Nanobody variants against Staphylococcus protein vraC

Target, protein vraC: MQRYLNVGRKETRYLNIEQQALMDYQALFDDASTTTIPLLFFARYWSKFELFQPFIGEAITLVETNVNQPQAILYEASIEATMTYMAYKKIKGFERFQFELALPHDNTIQQTFVKRVGH

Starting nanobody (each chain numbered sequentially as shown): EVQLVESGGGLVKPGGSLRLSCAASGFTFSSYMMAWFRQAPGKEREFVSKIEFDGSTSYADSVKGRFTISRDNAKNSLYLQMNSLRAEDTAVYYCARVSFTPPLYEIIWGQGTLVTVSS

The predicted pose of the binder on its target:
């Protein structure tokens, strides 16, 4: 599969926010909020997107996270999110690729991954 | 397959002590944060303690000074020493393996072991 052919593609999904999973996450990080969702909690949902499926099960390494949170996200059972395949580059036996998750109120999470070519 | 099996629960009088164990298999135990949670009847699951892969520990305020989490990476085992037990410590105690590395954020739960503190 030509990985760079999907750069620029977007996929929108409604994410089901399981309340117990959120509470467990908040307890681990001593988050006292009862009405908002910590932004990085949404990183658990990369695997829900078809656009990301080719990378599931590969030996990828997260090397960068960029977060922009202009506004807190209130808890809702269903939250709309859009994944964008932002960038791809091959450098000396490594593939480097970046995805963005866009969330309500212009919140974004961008993550960059690397993988050795041939695995 | 990942398996977590708790043991050591039982009936104990207030002021007593109990030591819980969690036997882990199916993954590289030393590479993960491990945690204990508990759930009392009719209540939400709550955090008790966590131990990082490097041995760093943290505790819920309600158990600080009374409970000690530890791990033995050679035996793939997690422990919780519970001293000065109180009636409010009565709960099912769960061993948990925690991952926060995208694209997989997940908590894997054991089946639980019951601790009853009662005169």
């Amino acid at each position: 599969m030509q990985r760079y052919l999907n750069v620029g593609r977007k996929e929108t999904r409604y994410l089901n926010i399981e309340q117990q999973a959120l509470m467990d996450y908040q307890a681990l990080f001593d988050d006292a909020s009862t009405t908002t969702i910590p932004l990085l909690f949404f990183a658990r949902y990369w695997s829900k997107f078809e656009l990301f499926q080719p990378f599931i099960g590969e030996a990828i390494t997260l090397v960068e996270t960029n977060v922009n949170q202009p506004q807190a996200i209130l808890y809702e059972a269903s939250i709309e999110a859009t994944m964008t395949y932002m960038a791809y580059k091959k450098i000396k036996g490594f593939e480097r690729f970046q995805f963005e998750l866009a969330l309500p109120h212009d919140n974004t999470i961008q993550q960059t991954f690397v993988k050795r070519v041939g695995h | 397959e990942v398996q977590l099996v708790e043991s050591g629960g039982g009936l104990v009088k207030p002021g007593g002590s109990l030591r819980l164990s969690c036997a882990a298999s199916g993954f590289t135990f030393s590479s993960y944060m491990m945690a204990w949670f508990r759930q009392a009847p009719g209540k939400e699951r709550e955090f008790v303690s966590k131990i990082e892969f490097d041995g760093s520990t943290s505790y819920a305020d309600s158990v600080k000074g009374r409970f000690t989490i530890s791990r033995d990476n050679a035996k793939n085992s997690l422990y919780l020493q519970m001293n000065s037990l109180r009636a409010e410590d009565t709960a099912v105690y769960y061993c948990a393996r925690v991952s926060f590395t995208p694209p997989l954020y997940e908590i894997i739960w054991g089946q639980g072991t019951l601790v009853t503190v009662s005169s």

The structures and binding effects described here were all computed, not measured.

The first variant changed P to F at position 103 in the nanobody's CDR3, where the proline rested against target F52 and I60. Predicted affinity rose, and the variant replaced the starting design as the reference. Phenylalanine kept both partners and also reached target W46 and F113, which suggested that its larger ring filled an aromatic pocket more completely. Elsewhere, binder Y105 picked up target F29, and binder I107 met target L28.

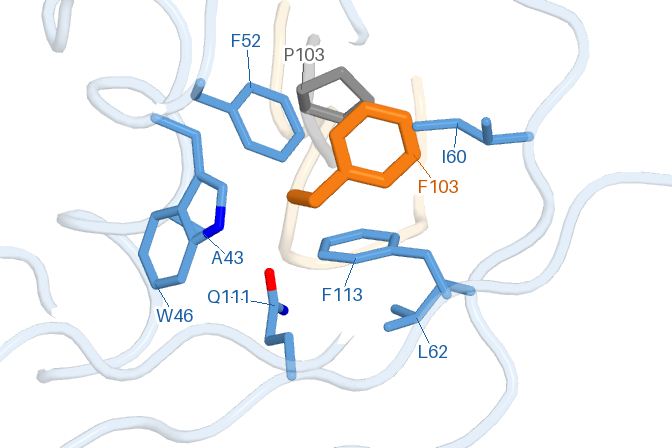
P to F at position 103, with the old side chain in gray, the new one in orange and target residues, including W46, F52, I60 and F113, in blue. These views use one predicted model apiece and draw its polar contacts as dashes; the text counts only contacts that most of the models share.

Y to V at position 105 replaced a CDR3 tyrosine that lay against target Y25, F29, F41 and R44. The modelled interaction became much weaker, and the tyrosine stayed. No reliable binding geometry emerged, so valine's contacts could not be read. A short, branched side chain probably could not span the surface the ring had covered.

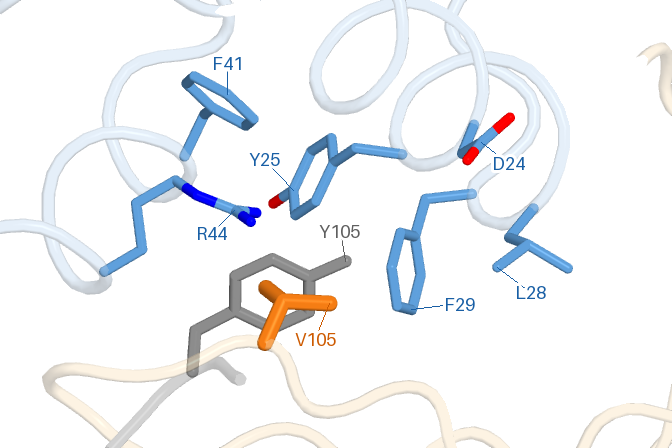
Y to V at position 105, beside target Y25, F29, F41 and R44.

F to M at position 103 exchanged the ring that touched target W46, F52, I60 and F113 for a flexible chain. The mutation was predicted to be harmless but offered no clear gain, so the reference kept phenylalanine. Methionine retained all of those partners except I60. Hydrophobic bulk therefore seemed to matter more here than aromaticity.

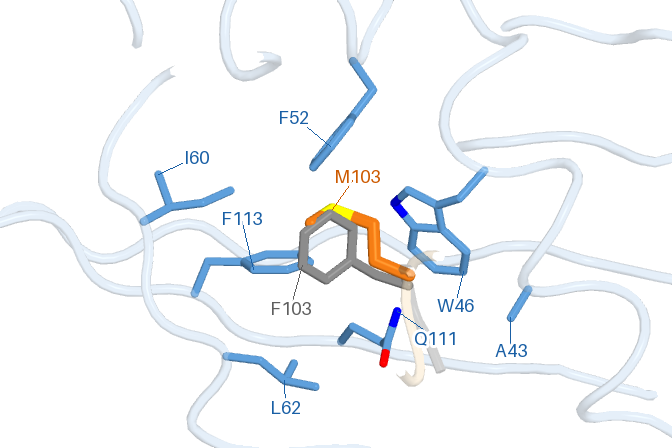
F to M at position 103, among target W46, F52, I60 and F113.

Next came F to L at position 100, a CDR3 site where the ring leaned on target F29. This was predicted to boost binding, and the design carrying L100 and F103 became the reference. Leucine contacted target Y25 and L40 as well as F29. Binder Y105 gained a hydrogen bond to the backbone of target Y25, while binder I107 left target L28. The smaller aliphatic side chain may have settled more easily into this hydrophobic patch.

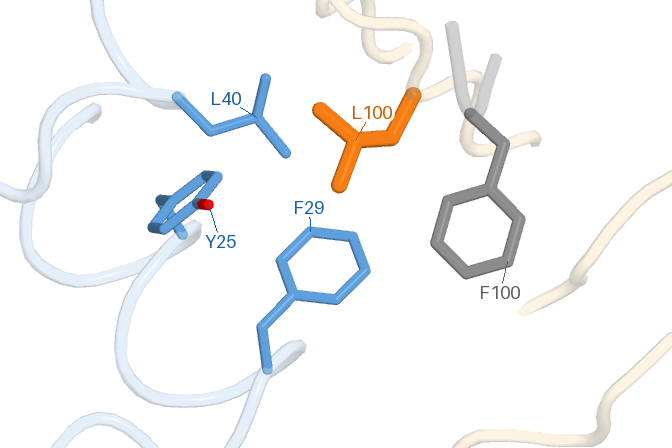
F to L at position 100, with target Y25, F29 and L40.

T to Y at position 101 enlarged a CDR3 residue that only grazed target L40 and A43. Predicted affinity fell sharply, and the mutation was dropped. Tyrosine merely brushed target T61. Binder I107 regained target L28, but binder M33, L100 and F103 lost contact with target F29, Y25 and L62, respectively. The ring probably displaced the loop while adding little of its own.

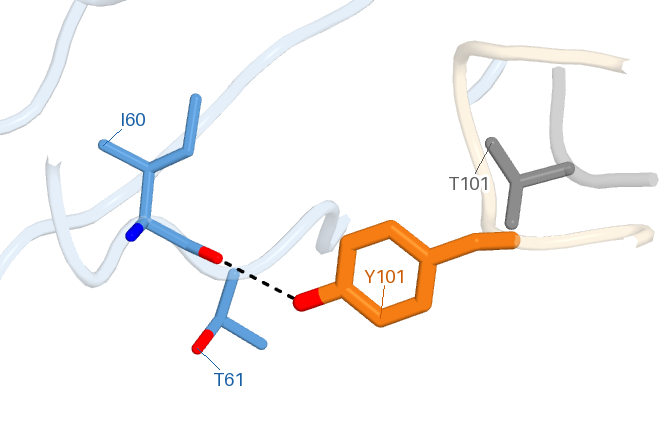
T to Y at position 101, near target I60 and T61.

L to G at position 104 removed the side chain from a CDR3 residue whose backbone was hydrogen-bonded to that of target A43. The change was expected to reduce affinity greatly, so leucine was retained. Glycine sat only loosely by target A43 and R44. Binder P102 gained target I60 and F113, and binder F103 formed a backbone bond with target R44, but binder M33 and L100 both left target F29, and L100 also left target Y25. Glycine's flexibility may have let the loop slip into a poorer arrangement.

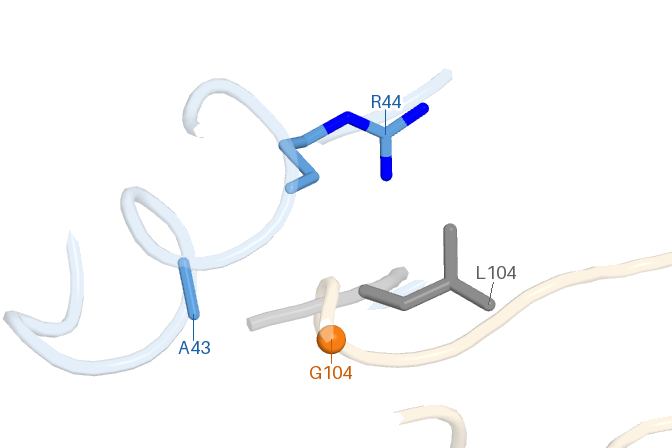
L to G at position 104, alongside target A43 and R44.

In CDR2, K to R at position 50 altered a lysine that touched target L28 and donated a hydrogen bond to its backbone. The swap was predicted to be very harmful, and the reference stood. The variant could not be placed on the target with any certainty. Since the charge was preserved, the likelier problem was the bulk or hydrogen-bonding geometry of arginine's guanidinium group.

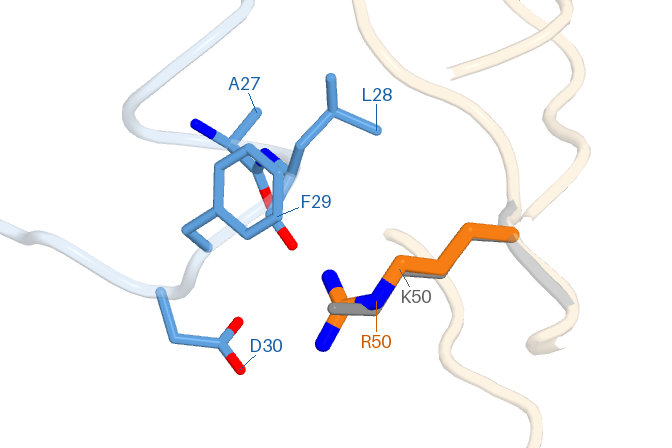
K to R at position 50, with the variant overlaid on the reference pose near target A27, L28, F29 and D30.

Y to V at position 105 was then tested with L100 in place. Here the tyrosine contacted target Y25, F29, F41, A43 and R44 and hydrogen-bonded to the Y25 backbone. Predicted affinity again fell steeply, and valine was set aside. As before, there was no dependable pose, suggesting that the tyrosine mattered whether or not the reference showed that hydrogen bond.

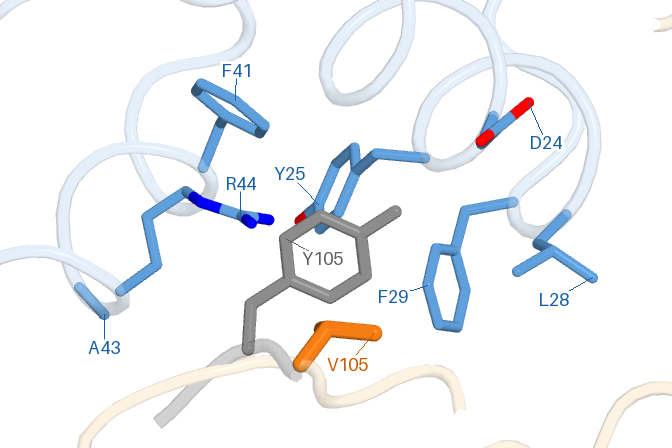
Y to V at position 105, with target Y25, F29, F41, A43 and R44.

T to M at position 101 put a long, flexible side chain where threonine skimmed target L40 and A43. The modelled interaction weakened greatly, and threonine remained. Methionine reached target L62, and binder I107 met target L28. However, binder L100 lost target Y25, binder F103 lost target L62, and binder P102 lost its backbone hydrogen bond to target Q111. As with tyrosine, extra bulk here appeared to unseat the neighbouring residues.

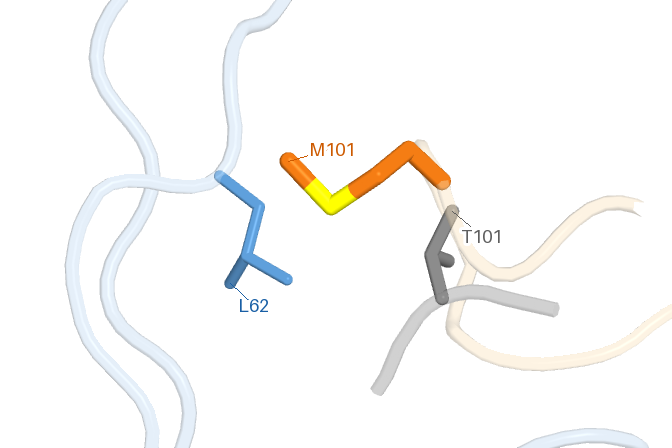
T to M at position 101, next to target L62.

Y to N at position 105 substituted a small amide for the tyrosine that bonded to the backbone of target Y25 and covered the patch around F29 and F41. This was predicted to diminish binding severely and was not kept. The model gave no trustworthy arrangement of the complex. A hydrogen-bonding group without the ring's reach and surface was apparently insufficient.

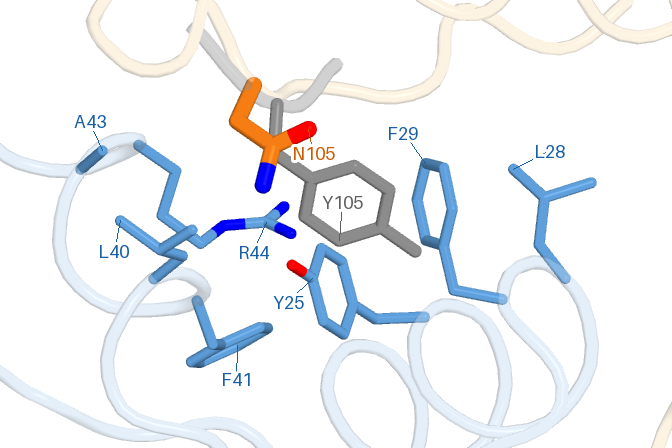
Y to N at position 105, among target Y25, F29, L40, F41 and R44.

P to L at position 102 changed the CDR3 proline that touched target L62 and bonded through its backbone to target Q111. The computed interaction was far weaker, leaving the reference unchanged. Leucine kept L62 but not the hydrogen bond. Binder K50 gained a salt bridge to target D30 and binder I107 touched target L28, yet binder L100 lost target Y25, binder F103 lost target L62, and binder Y105 lost its hydrogen bond. Leucine probably gave up proline's rigidity without adding packing in return.

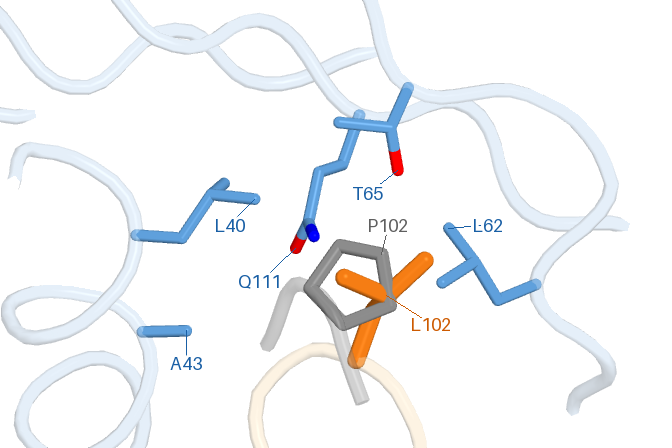
P to L at position 102, with target L40, L62, T65 and Q111.

Y to M at position 105 offered a long hydrophobic chain in place of the ring lying against target Y25, F29, F41, A43 and R44. The mutation was expected to reduce affinity substantially, and tyrosine was kept. Once more the binding geometry was uncertain. Together with valine and asparagine, this pointed to a need for tyrosine's broad ring, possibly aided by its hydroxyl.

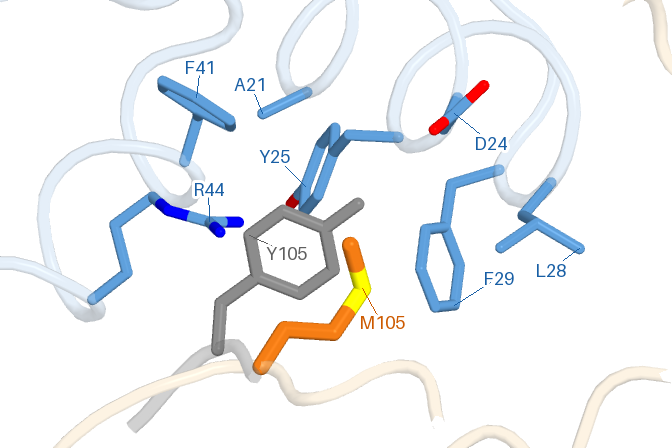
Y to M at position 105, near target Y25, L28, F29, F41 and R44.

V to W at position 98 placed a large side chain at the base of CDR3, where valine nestled against target L28 and F29. Predicted affinity fell a long way, so valine stayed. The nanobody adopted a different pose, with tryptophan against target W46, S47 and I56. The original site probably had no room for an indole ring.

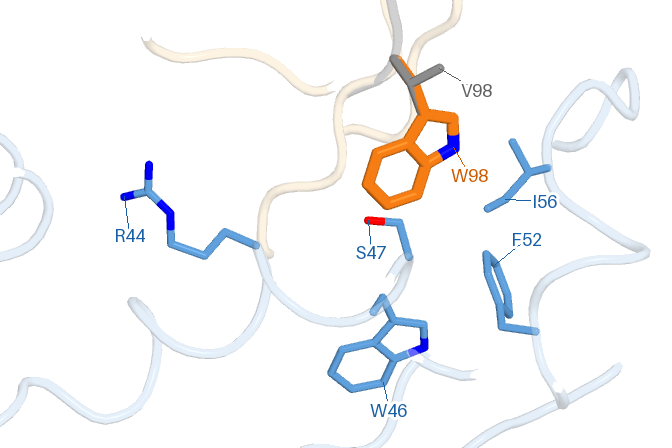
V to W at position 98, with the reference overlaid on the variant's pose near target W46, S47 and I56.

P to W at position 102 replaced the proline beside target L62, whose backbone bonded to target Q111. The modelled interaction became much stronger, and this variant took over as the reference. Tryptophan preserved the hydrogen bond and traded L62 for target L39, L40, T65, V67 and I109. Its broad ring appeared to bridge a helix and the neighbouring strands, burying a largely hydrophobic surface that neither proline nor leucine had engaged.

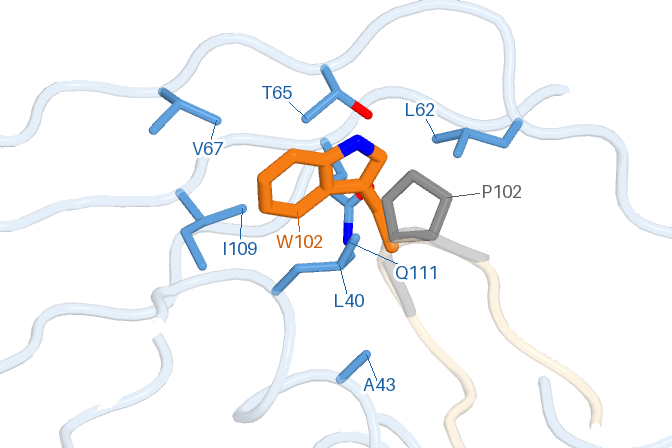
P to W at position 102, among target L40, T65, V67, I109 and Q111.

W to Q at position 102 introduced a polar side chain where the indole contacted target L39, L40, T65, V67 and I109. It was predicted to be highly harmful and was discarded. Glutamine made only a glancing contact with target E58, and the Q111 bond disappeared. Binder L100 also lost target Y25 and L40, and binder F103 lost target W46. An amide was probably a poor match for this mostly nonpolar pocket.

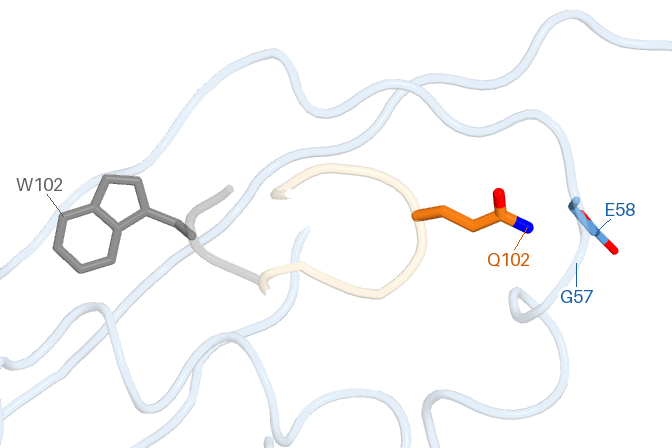
W to Q at position 102, with the reference superposed on the variant's pose by target G57 and E58.

W to V at position 102 put a small hydrophobic residue in place of the ring spanning that same pocket, from target L39 and L40 to the strands. This was predicted to diminish binding markedly, and tryptophan remained. Valine lay just within reach of target I60 and F113. Binder F103 gained target I56 but lost L62, while binder L100 parted from target Y25 and L40. Hydrophobicity without tryptophan's size and shape seemed unable to anchor the loop.

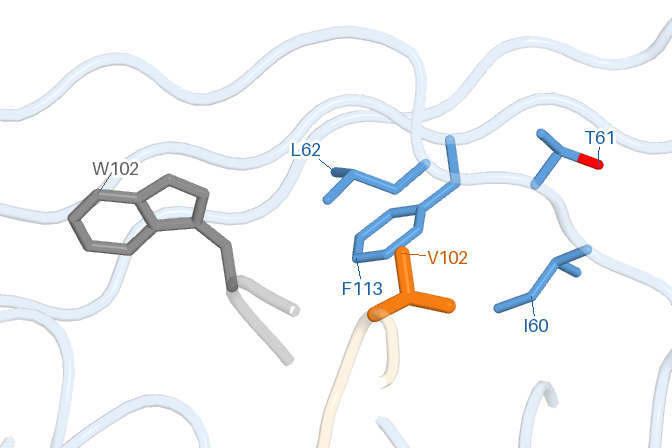
W to V at position 102, with the reference superposed on the variant's pose by target I60, L62 and F113.

L to F at position 100 restored the starting residue, now alongside W102, where leucine touched target Y25, F29 and L40. Predicted affinity fell heavily, and leucine was retained. Phenylalanine held F29 and L40 but missed Y25, and binder Y105 lost its hydrogen bond to that residue's backbone. In both comparisons at this position, leucine seemed to help by fitting the patch and letting Y105 sit properly.

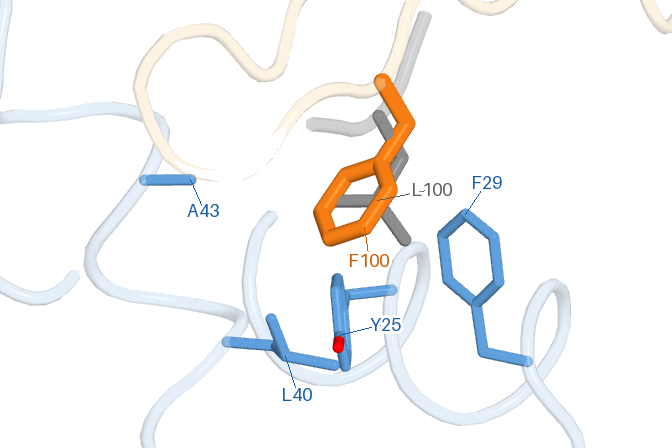
L to F at position 100, with target Y25, F29, L40 and A43.

The best design combined F to L at position 100, P to W at position 102 and P to F at position 103, and its predicted affinity was far above that of the starting nanobody.

Its sequence: EVQLVESGGGLVKPGGSLRLSCAASGFTFSSYMMAWFRQAPGKEREFVSKIEFDGSTSYADSVKGRFTISRDNAKNSLYLQMNSLRAEDTAVYYCARVSLTWFLYEIIWGQGTLVTVSS

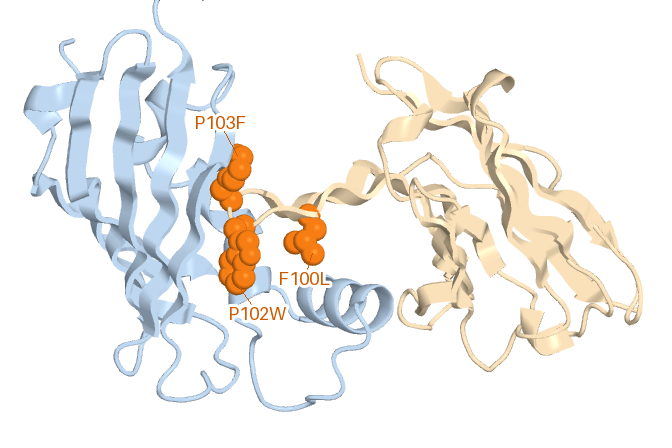
The whole final complex, with the target in pale blue, the nanobody in pale orange and the side chains changed at positions 100, 102 and 103 as orange spheres.

Overall, the predictions favored a CDR3 with hydrophobic side chains matched in size to each part of vraC. They preferred tryptophan at 102 for the pocket formed by target L39, L40, T65, V67 and I109, and phenylalanine or methionine at 103 against target W46, F52 and F113. Leucine at 100 and tyrosine at 105 suited the surface around target Y25. Hydrogen bonds from the backbones of binder W102 and L104 to target Q111 and A43 accompanied this packing, while binder K50 and V98 engaged target L28. Binder M33 touched target F29, and framework residues F37, E44, R45, F47 and W109 lined the target helix from Q20 to L28, with a salt bridge from binder R45 to target D24, although none of these supporting positions was varied.

The predictions disfavored added bulk at binder positions 98 and 101, phenylalanine at 100, leucine, valine or glutamine at 102, glycine at 104, arginine at 50 and every tested replacement of Y105. They rewarded new contacts when the rest of the loop stayed seated.